Student: The target is a STAS/SEC14 domain-containing protein from Hymenobacter, or possibly one domain of it: MTTVPTPAPFRPEADFLELRYRPDVQLLVARWRRPVSAAELRQGYRATLQLARQVNCPFWQVDLRSRNAPNAADRQWLTNEFLVRAAQRLAGPVCLGYLLSPRLLSEMGGPTASTNQVAFFAEEGPLTAWLTQCQHCHEVRG

The starting design is a 64-residue minibinder: MLTEEDKRKIERAFRRLVRRNPGEVRRGALGRLRNELYEEAEERGIDWIDVEDYWEELERKYLA

Predicted complex (target, then binder):
């Protein structure tokens, strides 16, 4: 009987957010299921960082296709506070790939870059390829 | 790192949140309550990440 648990395939943070770590591809996956309030947005990002710290994973795939656009205050909190803290707490650059609906991608095309690597995609394949490139760069640096 | 005074404040807030939200506690759906505790901590100048470890102690103590 092993004491090392198999990672749970998925633990819902709330009805609006599903989080899991994919050890087969070494990606943290966050799927946002509906529009959210500012409080729910902060809850979800804090929970994402909590999992990322537990598994030491700076490679995040974040599916926002079912989300509302964040307002200006929420974007500022994400960029100026949350992502700065995330980079500090993970001891390395964070690669954050957003999967967006075509409408959100149009609205956010050219958002202010954070101090972490952030990229926006309409399709999962290019997003995954980009995150794989980020993983490769981290391995070569070592 | 939480001081003993900070721990007392966080524990009181934890107990209040649990008492006032029995449905979420009964369902084991504590994410919203935990985030409310983090917001209260941040308002008092307490880093929410320091509260995360203490939350787990409180959960074991009161909700095991």
């Amino acid at each position: 009987m092993t004491t090392v648990p198999t990672p749970a395939p998925f633990r819902p943070e709330a009805d609006f957010l599903e989080l899991r770590y994919r050890p087969d591809v070494q990606l943290l996956v966050a799927r946002w299921r509906r529009p959210v309030s500012a409080a729910e947005l902060r809850q979800g990002y804090r929970a994402t960082l909590q999992l990322a710290r537990q598994v030491n994973c700076p490679f995040w795939q974040v599916d926002l296709r079912s989300r509302n656009a964040p307002n200006a205050a929420d974007r500022q909190w994400l960029t100026n506070e949350f992502l700065v803290r995330a980079a500090q707490r993970l001891a390395g650059p964070v690669c954050l790939g957003y999967l967006l609906s075509p409408r959100l991608l149009s609205e956010m095309g050219g958002p202010t870059a954070s101090t972490n690597q952030v990229a926006f995609f309409a399709e999962e394949g290019p997003l995954t390829a980009w995150l794989t490139q980020c993983q490769h760069c981290h391995e070569v640096r070592g | 790192m939480l001081t003993e005074e900070d721990k007392r404040k966080i524990e009181r807030a934890f107990r209040r949140l649990v008492r006032r939200n029995p449905g979420e506690v009964r369902r084991g759906a504590l994410g919203r309550l935990r985030n409310e505790l983090y917001e209260e901590a941040e308002e008092r100048g307490i880093d929410w990440i320091d509260v995360e470890d203490y939350w787990e102690e409180l959960e074991r103590k009161y909700l095991a």

Where does it sit?

Tutor: On a mostly helical patch of the target, where Arg42, Arg46, Arg53, Arg85 and Arg89 lie alongside Leu49, Phe82 and several glutamines. The binder approaches with helices 3 and 4 and the loop between them. All structures and binding outcomes here are computed, not measured.

Student: The first round is Y38L. What does the binder's tyrosine touch, and what happens?

Tutor: Tyr38, in helix 3, rests against target Arg46. Predicted binding is weaker with leucine. The variant cannot be placed reliably on the target, so contacts offer no explanation.

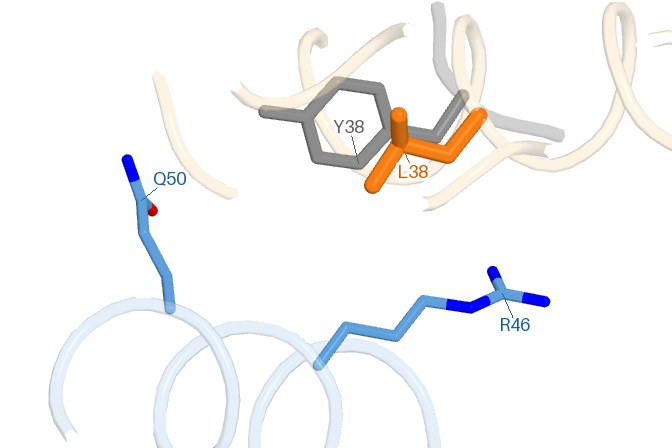
Y38L beside target Arg46 and Gln50, with the old side chain gray, the new one orange and target residues blue. Only one of the repeated predictions is pictured each time, with dashes for its possible hydrogen bonds; the discussion ignores those that don't recur across predictions.

Student: What about E52A, in helix 4?

Tutor: Glu52 forms a salt bridge with target Arg53, and both touches and hydrogen-bonds to target Gln50. Computed binding goes up sharply, making this the parent sequence, the one that further mutations build on. Ala52 still touches Gln50, which gains a hydrogen bond from binder Tyr38. Binder Ile49 reaches target Arg85, though binder Asn35 loses its hydrogen bond to the backbone of target Ala39. The smaller side chain may let the helices settle more snugly.

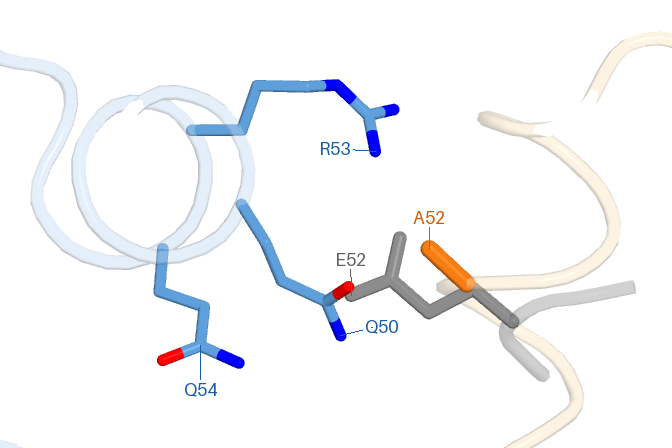
E52A with target Gln50, Arg53 and Gln54.

Student: And W48L, in the same helix?

Tutor: Trp48 lies against target Arg46 and Leu49. Predicted binding is much weaker, and no dependable pose emerges. Leucine probably cannot replace the broad surface of the indole ring.

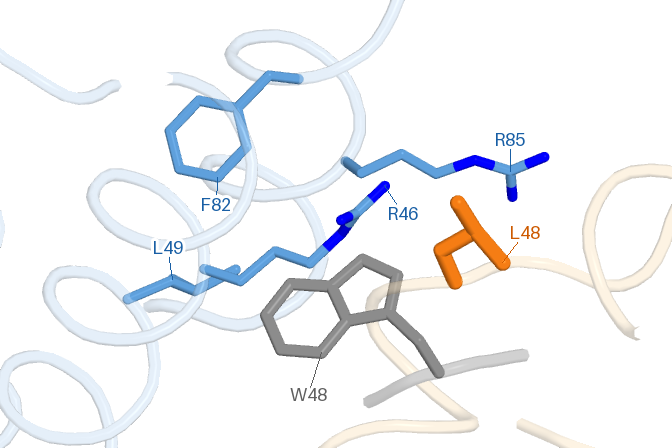
W48L with target Arg46, Leu49, Phe82 and Arg85.

Student: How does R32S/D50Q fare?

Tutor: Arg32 in helix 3 grazes target Gln43, while Asp50 in helix 4 forms a salt bridge with target Arg89. Computed binding goes down steeply. Ser32 still grazes Gln43, but the binder's new Gln50 has no lasting contact, and its Ile49 leaves target Leu49. The lost charge pair is a plausible cause, though this round cannot separate the mutations.

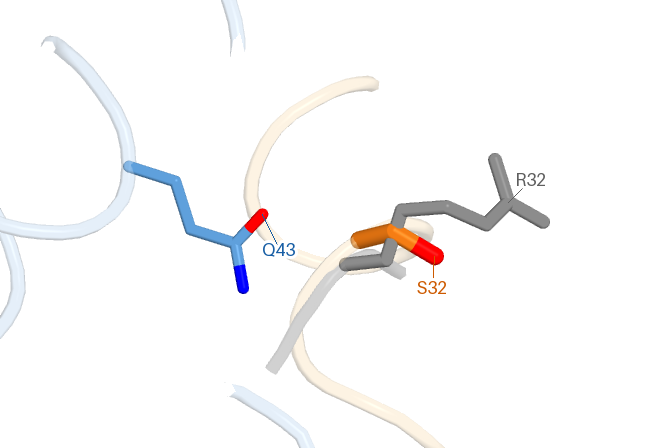
R32S with target Gln43.

Student: What does D50F do alone?

Tutor: It replaces the same aspartate that pairs with target Arg89, and predicted binding is weaker. Phe50 only brushes that arginine, and binder Ile49 loses contact with target Arg85. A ring seems a poor substitute for the charge here.

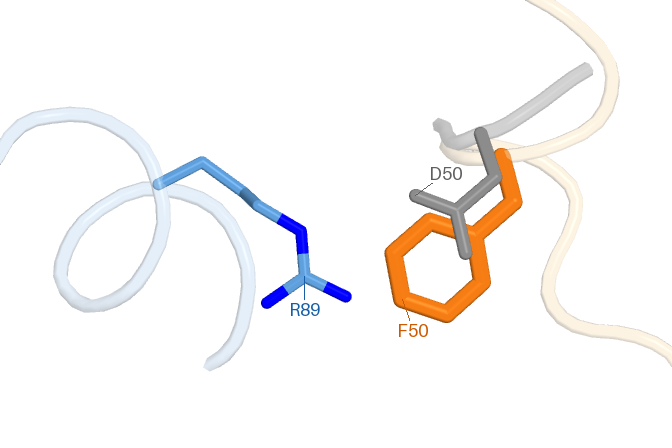
D50F with target Arg89.

Student: And I49Y/E56R, both in helix 4?

Tutor: Ile49 nestles among target Leu49, Arg53, Arg85 and Arg89, and Glu56 hydrogen-bonds to target Gln54. Computed binding goes down. Tyr49 adds a hydrogen bond to Arg53 but loses Arg85, while Arg56 finds no stable partner. Either the bulkier ring or the added positive charge near an arginine-rich surface could be responsible.

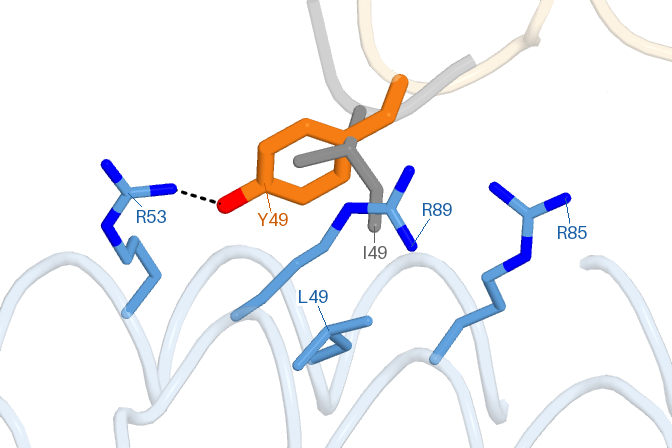
I49Y with target Leu49, Arg53, Arg85 and Arg89.

Student: What happens with D47F/D53Q?

Tutor: Asp47, in the loop, forms salt bridges with target Arg85 and Arg89, and Asp53, in helix 4, forms one with target Arg53. Without them, predicted binding is far weaker and the binder's placement is uncertain. Removing both acids probably costs electrostatic attraction, though their separate shares are unknown.

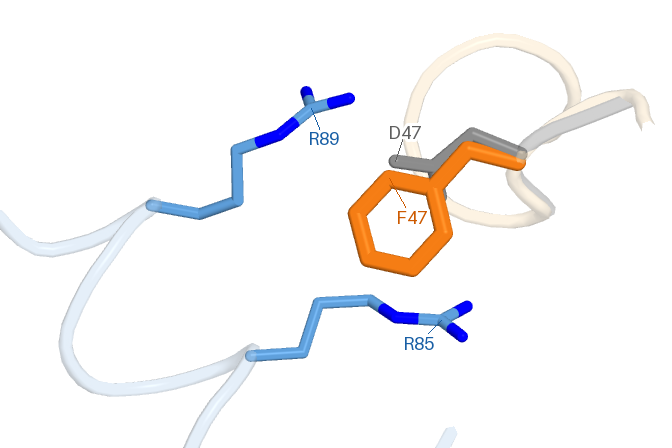
D47F, with the variant laid onto the earlier design's pose, beside target Arg85 and Arg89.

Student: And the single mutation D47Y?

Tutor: Again the aspartate bridging target Arg85 and Arg89 is replaced, and computed binding goes down a long way. Tyr47 lies against both arginines but cannot balance their charge. Binder Ile49 loses target Arg85, binder Ala52 loses target Gln50, and binder Glu42 comes near the similarly charged target Glu81. This suggests that the loop needs the acid, and that contact alone is not enough.

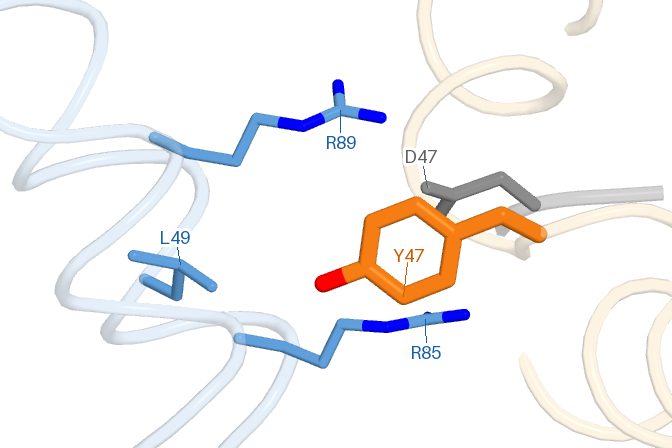
D47Y with target Leu49, Arg85 and Arg89.

Student: What about Y62H, near the end of helix 4?

Tutor: Tyr62 has no persistent contact with the target. Predicted binding is stronger, so Y62H joins E52A in the parent sequence. His62 has no such contact either, and the interface does not explain the gain.

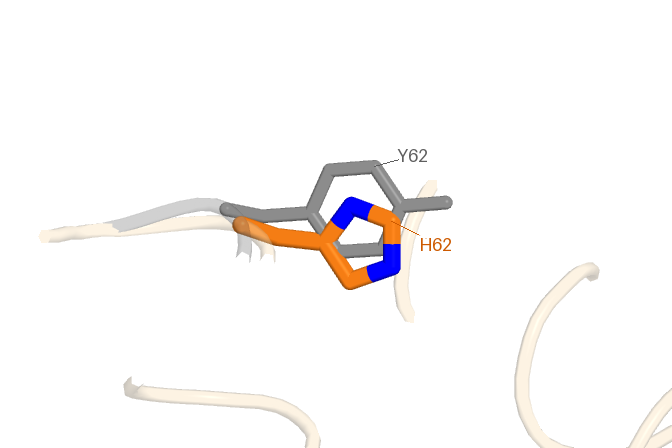
Y62H, with no target residue close enough to draw.

Student: How does D53T turn out?

Tutor: In this parent sequence, Asp53 pairs with target Arg53 and Arg89. The mutation makes predicted binding much weaker. Thr53 only skims Arg53, so the loss of the salt bridges is the likely reason.

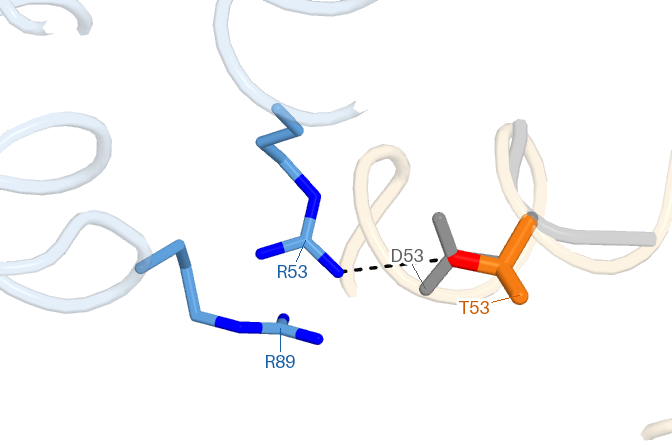
D53T with target Arg53 and Arg89.

Student: What does Y38L do in the current parent sequence?

Tutor: Tyr38 now hydrogen-bonds to target Gln50 as well as leaning on target Arg46. Computed binding is about unchanged, and the mutation is not kept. Leu38 retains the Arg46 contact, binder Glu42 gains a salt bridge to that arginine, and the backbone of binder Ala52 hydrogen-bonds to Gln50. These may offset the lost tyrosine bond. Compared with the first round, the effect appears to depend on the surrounding sequence.

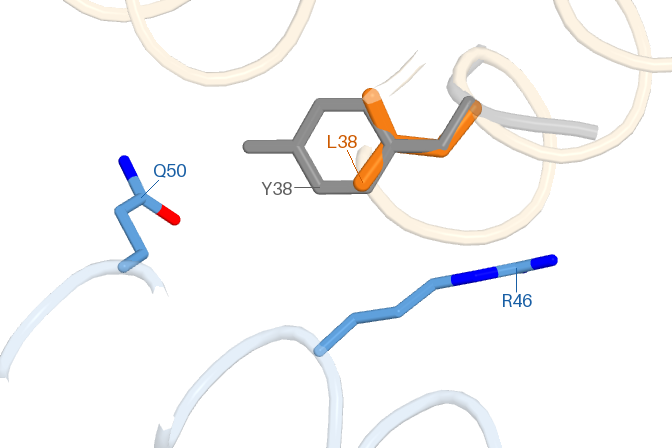
Y38L with target Arg46 and Gln50.

Student: And V18I, in helix 1?

Tutor: Val18 makes no regular contact with the target. Predicted binding stays about level, and the parent sequence stands. Ile18 also lacks a target partner, and although binder Glu56 loses its hydrogen bond to target Gln54, that seems to matter little.

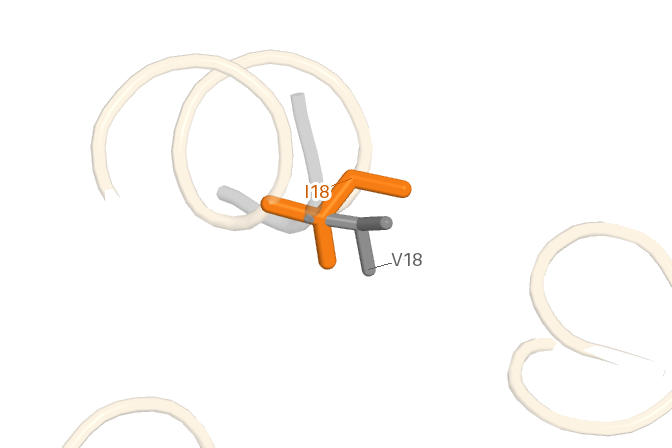
V18I, with no target residue near enough to show.

Student: What about I49D, which puts an acid among the arginines?

Tutor: Ile49 sits against target Leu49, Arg53, Arg85 and Arg89. Computed binding goes down sharply. Asp49 does form salt bridges with Arg85 and Arg89, plus a backbone hydrogen bond to Arg53, but it loses Leu49. Binder Asp50 also loses its bridge to Arg89, and binder Glu56 its bond to target Gln54. The position probably needs a well-fitting nonpolar side chain, and another acid may compete with its neighbors.

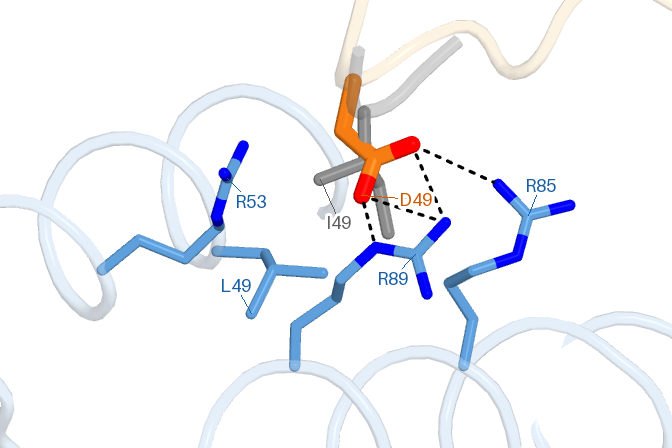
I49D with target Leu49, Arg53, Arg85 and Arg89.

Student: What follows from E42A, in helix 3?

Tutor: Glu42 forms a salt bridge with target Arg85. With alanine, predicted binding is far weaker. Ala42 holds no contact with the target, presumably lacking both the reach and the charge.

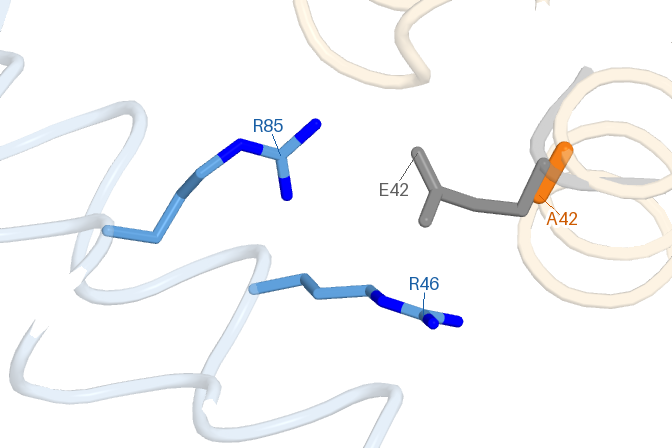
E42A with target Arg46 and Arg85.

Student: And R32L?

Tutor: Arg32 has only a glancing contact with target Gln43. Computed binding goes down by a wide margin. Leu32 settles against Gln43, and binder Trp48 gains contact with target Gln50, so the contacts do not account for the drop. The arginine might support the binder's own structure.

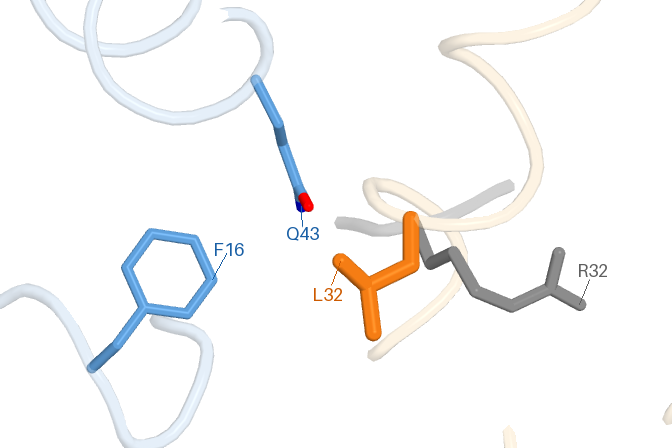
R32L with target Phe16 and Gln43.

Student: How does L17I/Y38L fare?

Tutor: Leu17, in helix 1, has no sustained target contact, while Tyr38 touches target Arg46 and hydrogen-bonds to target Gln50. Predicted binding is stronger, and both mutations enter the parent sequence. Ile17 stays off the interface, Leu38 keeps the Arg46 contact, and the backbone of binder Ala52 bonds to Gln50. Binder Glu42 switches its salt bridge from target Arg85 to Arg46 and comes near target Glu81. Since Y38L alone is neutral in the same background, L17I appears to help, at least alongside it, perhaps through the binder's internal packing.

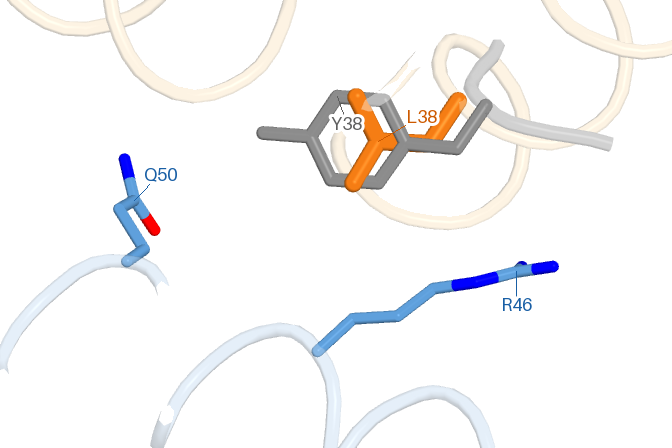
Y38L with target Arg46 and Gln50.

Student: Which design is best overall?

Tutor: The one carrying L17I/Y38L/E52A/Y62H. Its predicted binding is much stronger than the starting design's, and its interface is modelled with confidence. Its sequence is: MLTEEDKRKIERAFRRIVRRNPGEVRRGALGRLRNELLEEAEERGIDWIDVADYWEELERKHLA

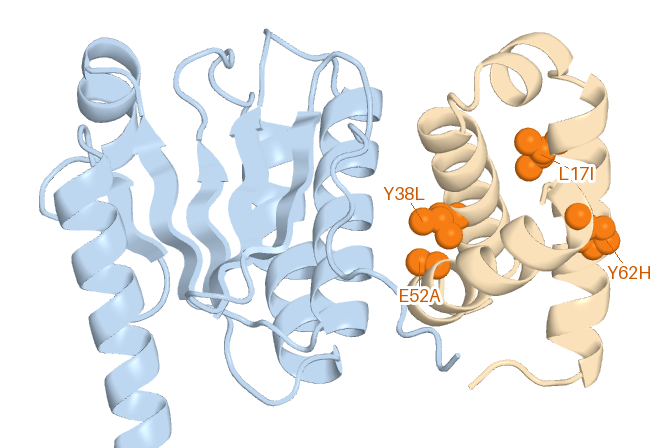
The whole final complex, with the target pale blue, the binder pale orange and side chains that differ from the start as orange spheres.

Student: So what does this target want from a binder?

Tutor: The predictions favor a nonpolar center surrounded by acids. At the center, binder Trp48 supplies a broad ring against target Arg46, Leu49 and Phe82, and binder Ile49 fits a branched hydrocarbon among target Leu49 and the nearby arginines. Around them, binder Asp47 pairs with target Arg85 and Arg89, Asp50 with target Arg89, Asp53 with target Arg53, and Glu42 with target Arg46 or Arg85. Binder Arg34, Asn35 and Glu39 add polar contacts, though no round tests them.

Acids are not favored everywhere: binder position 52 does much better with a small alanine against target Gln50, and position 49 does much worse with aspartate. Position 38 can take tyrosine or leucine, depending on the background. Away from the interface, the predictions favor binder His62, and Ile17 together with Leu38, for reasons the contacts leave open. They argue against shrinking the binder's Trp48, replacing its Arg32, or putting neutral side chains at its positions 42, 47, 50 and 53.